A histidine on a loop of the target, a DUF3269 family protein, is the landmark of this site: the heavy-chain CDR-H2 of the starting antibody Fv gathers around it, while the other binding loops reach across neighbouring strands and loops.

Target sequence: MGLLDKYELYNSEGKKMFTVIPGKEINTLLGMPHTPFVNQEHKLTDSELRQFKAAHDLKLEEELGMQLSIFDF

Starting design: VH: QVQLQESGAGLVKPSETLSLTCGVAGGSIRSYSWSWIRQPPGKGLEWIGEIDHDGNANYNPSLKSRVTISVDTSKSQFSLKLSSVTAADTAVYYCARVNDDLSSGEIIDYWGQGTLVTVSS VL: DIQMTQSPSILSASVGDRVTITCRASQSILDFLAWYQQKPGKAPTLVIYDASIKFSGVPSRFSGTESGTEFTLTISSLQPDDFATYYCQQNLRMPYTFGQGTKLEIK

Predicted complex (target, then binder):
């Protein structure tokens, strides 16, 4: 069921927006309190999750503040 | 360690507004969310609602039409107003800290000592 | 709203006993379950979160388990300090809700 592998998604300001419980084929997204998504539950395939992340500009914690320039390498 | 202290009038007349303030010491008000919970004498606990440091609140639907929670980060305080009170609103009122770093969910990790508010003529 | 139903309402036990307190959710709450201890005249204090994780400073004799929508708090060897009322609380969906409480009394 993936409870041990759960992780969070953040908006660009670093606010936690969802908890994600990954599954074999379906991921469960739980909307966080104090957000427009409170009490929401979404069941999404990996493809739908990627689209959802893009649509809402959601990031993993390690993606916050990450800056990469190919000209610096 | 965080310390929470409720203050406000302990006696409120029916139909008036119950108003409490929680002072927060020993920690940053900006790092957490803040909650009010109540307990009628000899009874169980009822979650009233909570607010984050940006002022985004969520309320128990059973009270939503009558309740307002506010936060004042400059004073390290948050408050509760409950309008149109009746005897059913007599309870010990607790303020509490809500921690979202221990878990994916929100955990009420520290409580104030509580203050009894009696609604009576 | 998610209802939390505790059993028993009152539990009488002696120092040294192993005791269990049960809490049942009216629907799935995953592991989003906390246990609180409340002594008379005092605020509740956190014992267990995420169904099984002991909060800081909680003695090792306390443990929590889950099976489906049923959750248990176990005290493996009851101490005098453990006589109190215990509440479960779900924190999956707002409004967050508490069980009605289990009063653990000295026999």
């Amino acid at each position: 069921m993936g409870l041990l592998d759960k992780y969070e998604l953040y908006n660009s300001e670093g606010k936690k927006m969802f908890t994600v419980i990954p599954g074999k084929e379906i991921n469960t997204l739980l909307g966080m309190p104090h957000t427009p998504f409170v009490n929401q539950e979404h069941k999404l395939t990996d493809s739908e999750l990627r689209q959802f992340k893009a649509a809402h500009d959601l990031k993993l914690e390690e993606e916050l503040g990450m800056q990469l320039s190919i000209f610096d390498f | 360690q965080v310390q929470l202290q409720e203050s406000g009038a302990g006696l409120v007349k029916p139909s008036e507004t119950l108003s409490l303030t929680c002072g927060v010491a020993g920690g940053s008000i900006r790092s957490y969310s803040w909650s009010w919970i109540r307990q009628p004498p000899g009874k169980g606990l009822e979650w009233i609602g909570e607010i984050d440091h940006d002022g985004n609140a969520n309320y128990n639907p059973s009270l939503k039409s009558r309740v307002t929670i506010s936060v004042d980060t400059s004073k390290s305080q948050f408050s509760l107003k409950l309008s149109s009170v009746t005897a059913a609103d007599t309870a010990v009122y607790y303020c509490a800290r809500v921690n979202d770093d221990l878990s994916s969910g929100e955990i009420i990790d520290y409580w104030g000592q509580g203050t009894l508010v009696t609604v009576s003529s | 709203d998610i209802q939390m139903t505790q059993s028993p309402s009152i539990l009488s036990a002696s120092v040294g006993d192993r005791v269990t307190i049960t809490c049942r959710a009216s629907q799935s709450i995953l592991d989003f379950l906390a246990w609180y201890q409340q002594k008379p005249g005092k605020a509740p204090t956190l014992v267990i979160y995420d169904a099984s994780i002991k909060f800081s400073g909680v003695p090792s004799r306390f443990s929590g388990t889950e099976s489906g929508t049923e959750f248990t708090l176990t005290i493996s060897s009851l101490q005098p300090d453990d006589f109190a009322t215990y509440y479960c609380q779900q924190n999956l969906r707002m409004p967050y809700t508490f069980g009605q409480g289990t009063k653990l009394e000295i026999k």

Every structure and binding change described here is a computational prediction, not a measurement. Binder residues carry H: for the heavy chain or L: for the light chain, and residues without a prefix belong to the target. Numbering is sequential along each chain, with no antibody scheme applied. Each trial makes a replacement in the baseline, the best design so far.

Q: Would you expect L:M94D, in CDR-L3, to loosen the binder's hold on the target?

A: Yes, the predicted hold loosens. L:Met94 rests against target Pro33 and makes a backbone hydrogen bond with Asn39. Aspartate keeps that bond and adds hydrogen bonding to Asn39, but gives up the proline contact. A short, charged side chain may suit this spot less well than a long, nonpolar one. Methionine stays.

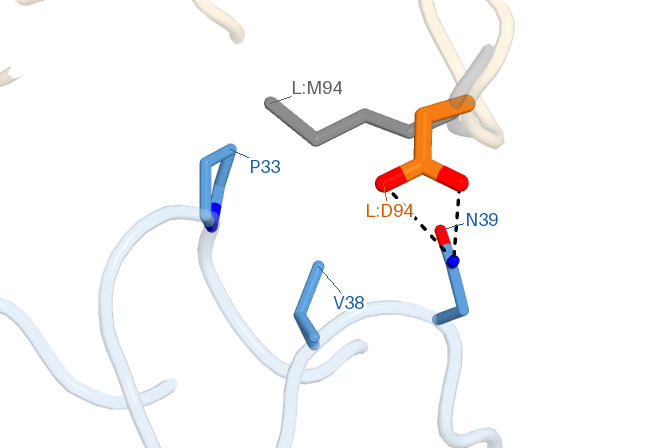
L:M94D is shown with the old side chain in gray, the new one in orange, and target Pro33, Val38 and Asn39 in blue. Only one of the repeated predictions is pictured each time, with dashes for its possible hydrogen bonds; a bond that most other predictions lack is treated as absent in the text.

Q: Does H:S33T, in CDR-H1, strengthen predicted binding?

A: No, computed binding stays about the same. Serine only grazes target His34, and threonine does likewise, so the extra methyl group seems to find nothing useful to do. The baseline is unchanged.

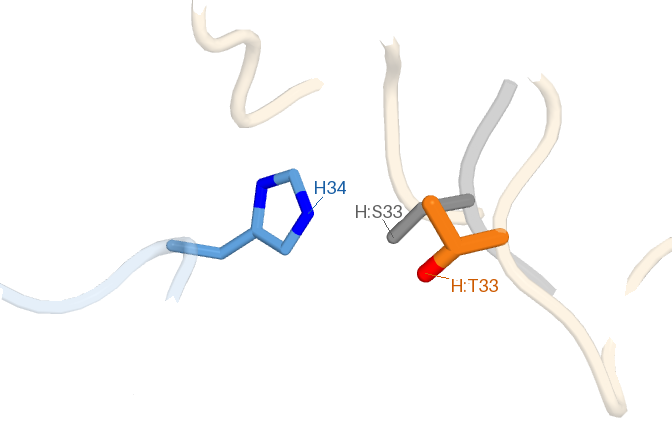
H:S33T is shown beside target His34.

Q: Is L:R93N, in CDR-L3, likely to harm binding?

A: No, it is predicted to be neutral. Arginine lies against target Asn39 and hydrogen-bonds to its backbone. Asparagine keeps the packing without the bond, which suggests that the bond contributes little here. The baseline keeps arginine.

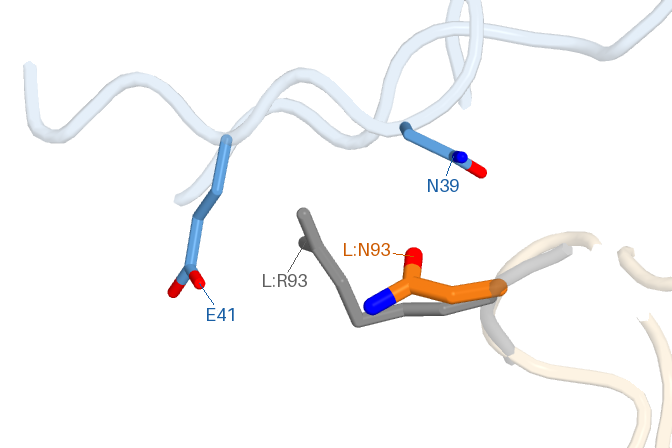
L:R93N is shown with target Asn39 and Glu41.

Q: Is the computed effect of H:I51F, in CDR-H2, on affinity positive, negative or null?

A: The prediction is strongly negative. Isoleucine makes only glancing contact with target His34, and the phenylalanine variant yields no reliable bound structure, so contacts cannot explain the loss. One possibility is that the bulky ring disturbs the loop that positions H:Glu50 and H:Asp52 against His34. Isoleucine stays.

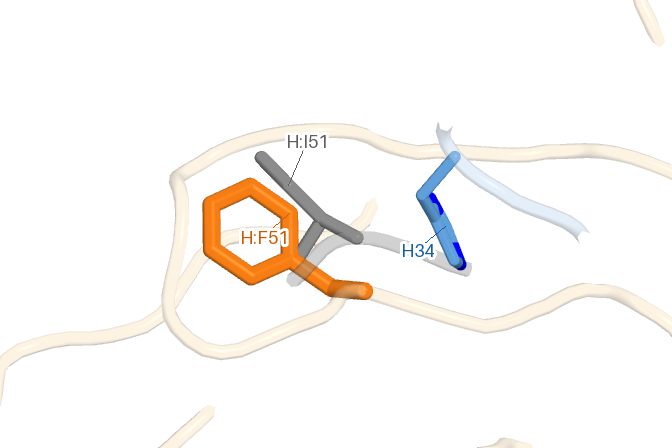
H:I51F is shown with target His34.

Q: Would you expect H:S33G, in CDR-H1, to loosen the hold?

A: No, the modelled hold is essentially unchanged. Glycine loses serine's faint touch on target His34, and elsewhere the salt bridge between L:Asp31 and Lys6 disappears. Together with the threonine result, this suggests that the position tolerates various small residues. Serine remains in the baseline.

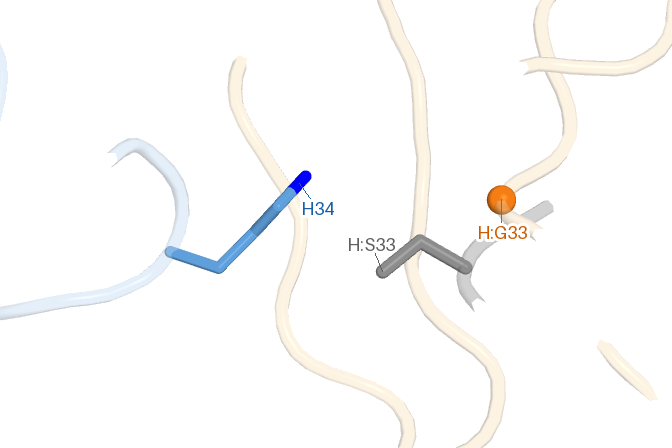
H:S33G is shown next to target His34.

Q: Does L:L30Y, in CDR-L1, strengthen modelled binding?

A: Yes, predicted binding becomes far stronger. The binder's leucine packs only against target Leu3. Tyrosine keeps that contact, extends over target Ile21 and Leu30, and hydrogen-bonds to Glu41. Elsewhere, H:Ser104 gains a backbone hydrogen bond with Lys16. Tyrosine probably fits because its ring covers a nonpolar patch while its hydroxyl meets the polar rim. This design becomes the baseline.

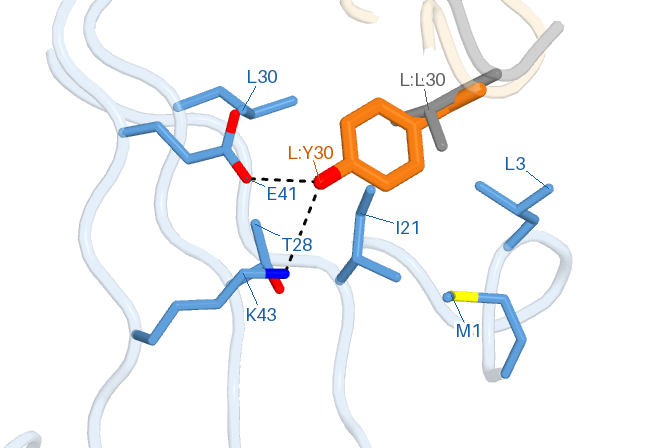
L:L30Y is shown among target residues including Leu3, Ile21, Leu30, Glu41 and Lys43.

Q: Is H:N56S, in CDR-H2, likely to be harmful to binding?

A: No, it is predicted to be beneficial. In the current baseline, asparagine engages target His34 only through a backbone hydrogen bond. Serine retains this, adds further hydrogen bonding and packs against the histidine. Its compact side chain may place a polar group at a better distance from the ring. The replacement is carried forward.

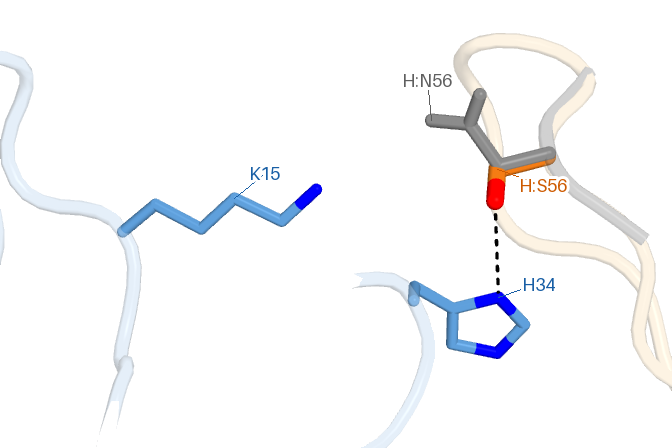
H:N56S is shown with target Lys15 and His34.

Q: Is the predicted effect of H:S104V, in CDR-H3, on affinity positive, negative or null?

A: The computed effect is negative. Serine packs against target Lys6 and Thr19, hydrogen-bonds to Glu8 and makes a backbone hydrogen bond with Lys16. Valine touches Lys6, Glu8 and Thr19 but forms neither bond. H:Ser103 also loses its backbone bond to Lys16, although H:Asp100 gains a salt bridge to that lysine. This charged patch appears to prefer a small hydroxyl to a branched hydrocarbon. Serine stays.

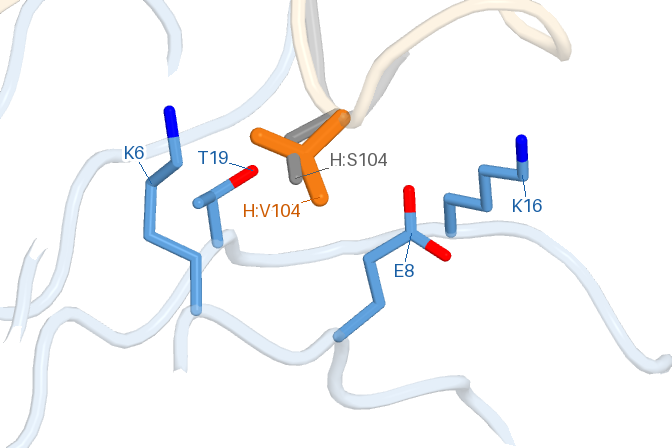
H:S104V is shown with target Lys6, Glu8, Lys16 and Thr19.

Q: Would you expect H:N58L, in CDR-H2, to loosen the binder's grip?

A: No, the predicted grip tightens. Asparagine hydrogen-bonds to target His34, including its backbone, whereas leucine settles against Pro33 and His34. Other packing shifts too: H:Ser104 gains it with Glu8, L:Tyr30 with Glu41 and L:Phe32 with Thr19, while L:Met94 leaves Pro33. A nonpolar side chain may suit this loop better than an amide, which must shed water to make its bonds. Leucine joins the baseline.

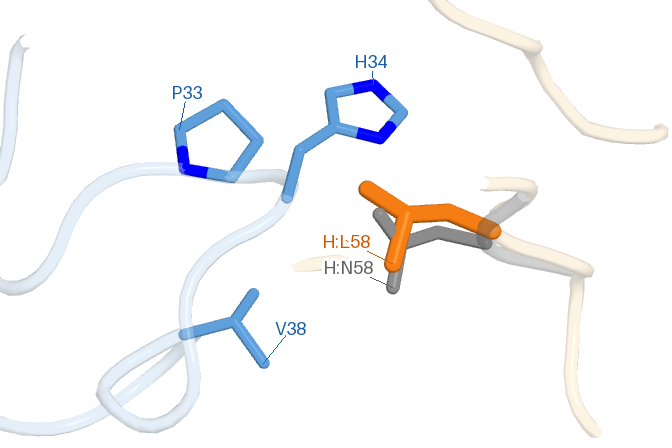
H:N58L is shown with target Pro33, His34 and Val38.

Q: Does H:D100Y, in CDR-H3, strengthen computed binding?

A: No, predicted binding gets weaker. Tyrosine keeps aspartate's backbone hydrogen bond with target Lys16 and adds packing against Pro33, while H:Ser33 gains a hydrogen bond to His34. However, H:Ser103 and H:Ser104 lose their backbone bonds to Lys16, and H:Ser104 loses its bond to Glu8. The large ring may win its local contact by displacing the rest of the loop. Aspartate stays.

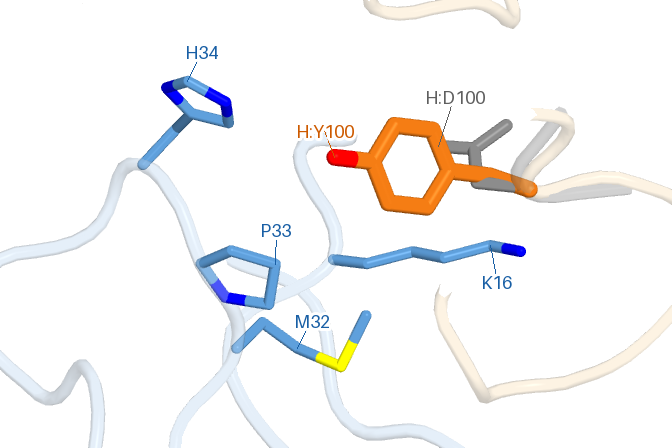
H:D100Y is shown with target Lys16, Met32, Pro33 and His34.

Q: Is L:Y30T, in CDR-L1, likely to harm binding?

A: Yes, it is predicted to be harmful. Tyrosine now lies across target Leu3, Ile21, Leu30 and Glu41, with hydrogen bonds to Glu41 and Lys43. Threonine retains only the packing with Leu3 and Ile21. It also has a hydroxyl, but is presumably too short to span the patch and reach the charged residues beyond. Tyrosine is kept.

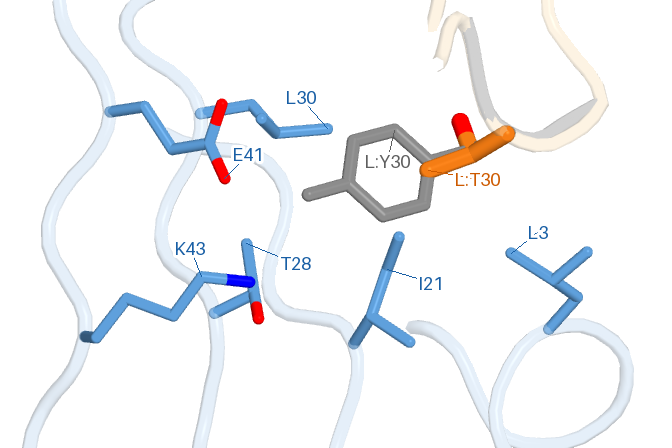
L:Y30T is shown with target Leu3, Ile21, Thr28, Leu30, Glu41 and Lys43.

Q: Is the modelled effect of L:L92V, in CDR-L3, on affinity positive, negative or null?

A: The predicted effect is about null. Leucine presses against target Leu30, while the shorter valine merely brushes Leu30 and Asn39. A salt bridge that L:Arg93 makes with Glu41 in the baseline is also lost. Neither contact seems decisive, and the baseline keeps leucine.

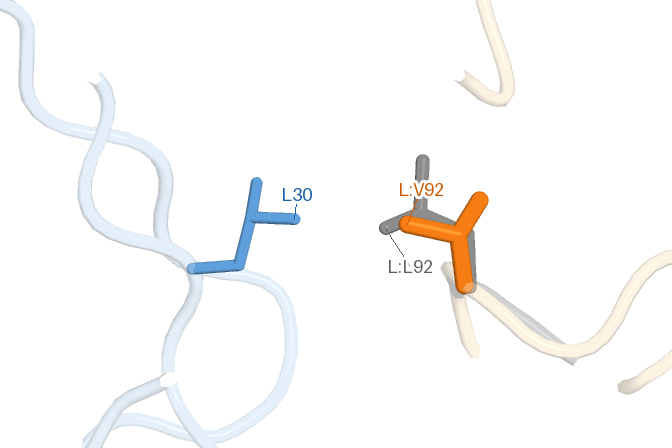
L:L92V is shown beside target Leu30.

Q: Would you expect H:D100E, in CDR-H3, to loosen the hold on the target?

A: Yes, the computed hold loosens. Glutamate preserves both the charge and the backbone hydrogen bond with target Lys16. Yet H:Ser103 and H:Ser104 again lose their backbone bonds to Lys16, and H:Ser104 no longer packs against Glu8. Since tyrosine disrupts the same backbone bonds, aspartate's short length probably helps the loop sit correctly. Aspartate is retained.

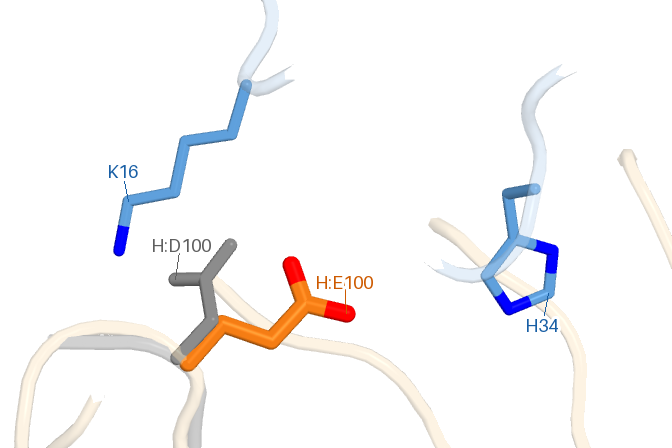
H:D100E is shown with target Lys16 and His34.

Q: Does L:M94N, in CDR-L3, strengthen predicted binding?

A: No, modelled binding weakens. Both residues make the backbone hydrogen bond with target Asn39, and methionine has no Pro33 packing to lose in this baseline, so the contacts leave the result unexplained. With aspartate also faring worse, a preference for a longer, nonpolar side chain is plausible. Methionine stays.

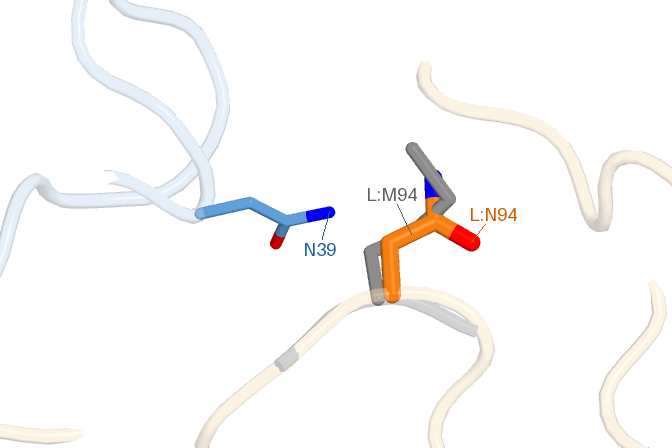
L:M94N is shown beside target Asn39.

Q: Is L:Y96M, in CDR-L3, likely to be harmful to binding?

A: No, the prediction is neutral. Tyrosine only skims target Pro33, and methionine makes no lasting contact with the target, although nearby L:Met94 regains its packing against Pro33. The position appears peripheral to the interface. The baseline keeps tyrosine.

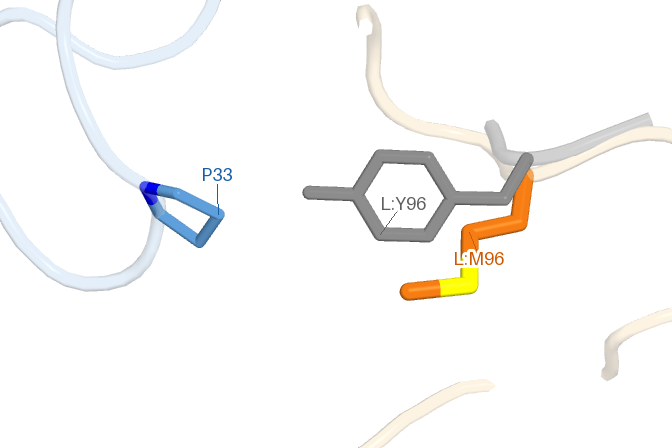
L:Y96M is shown with target Pro33.

Q: Is the predicted effect of H:L58W, in CDR-H2, on affinity positive, negative or null?

A: The computed effect is roughly null. Leucine's packing against target Pro33 and His34 gives way to light tryptophan contacts with His34, Val38 and Asn39. L:Phe32 loses its packing with Thr19, while L:Met94 returns to Pro33, which may compensate. The position seems to accept hydrophobic residues of different sizes. Leucine stays.

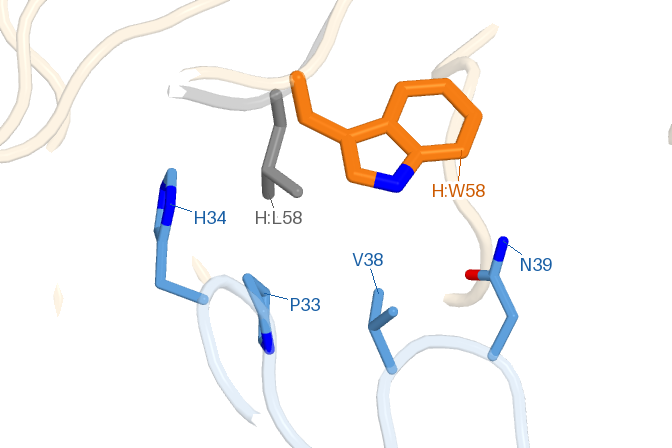
H:L58W is shown with target Pro33, His34, Val38 and Asn39.

The best design in the series carries L:L30Y + H:N56S + H:N58L. It is predicted to bind far better than the starting design, and its interface is modelled with confidence.

Final design: VH: QVQLQESGAGLVKPSETLSLTCGVAGGSIRSYSWSWIRQPPGKGLEWIGEIDHDGSALYNPSLKSRVTISVDTSKSQFSLKLSSVTAADTAVYYCARVNDDLSSGEIIDYWGQGTLVTVSS VL: DIQMTQSPSILSASVGDRVTITCRASQSIYDFLAWYQQKPGKAPTLVIYDASIKFSGVPSRFSGTESGTEFTLTISSLQPDDFATYYCQQNLRMPYTFGQGTKLEIK

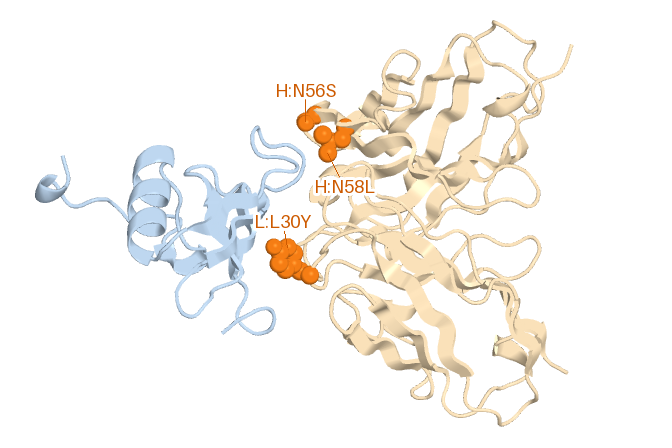
The whole final complex is shown with the target in pale blue, the binder in pale orange and the side chains that differ from the start as orange spheres.

Against this target, the predictions favor above all a tyrosine at L:30, whose ring can cover Leu3, Ile21 and Leu30 while its hydroxyl reaches Glu41 and Lys43. Around His34, they favor a small hydroxyl at H:56 and a hydrophobic residue at H:58, where leucine and tryptophan fare alike. In CDR-H3, they favor the short H:Asp100 and the small, polar H:Ser104, which together with H:Ser103 hydrogen-bond to the Glu8 and Lys16 region. H:Glu50 at His34, and L:Asp31 and L:Asp50 at Lys6, also support the modelled interface, though no trial tests them.

The predictions disfavor phenylalanine at H:51, larger residues at H:100, valine at H:104, threonine at L:30 and short polar residues in place of L:Met94. The replacements tried at H:33, L:92, L:93 and L:96 make little difference. Overall, the favored designs cover the target's nonpolar patches while leaving the backbone hydrogen bonds between CDR-H3 and Lys16 intact.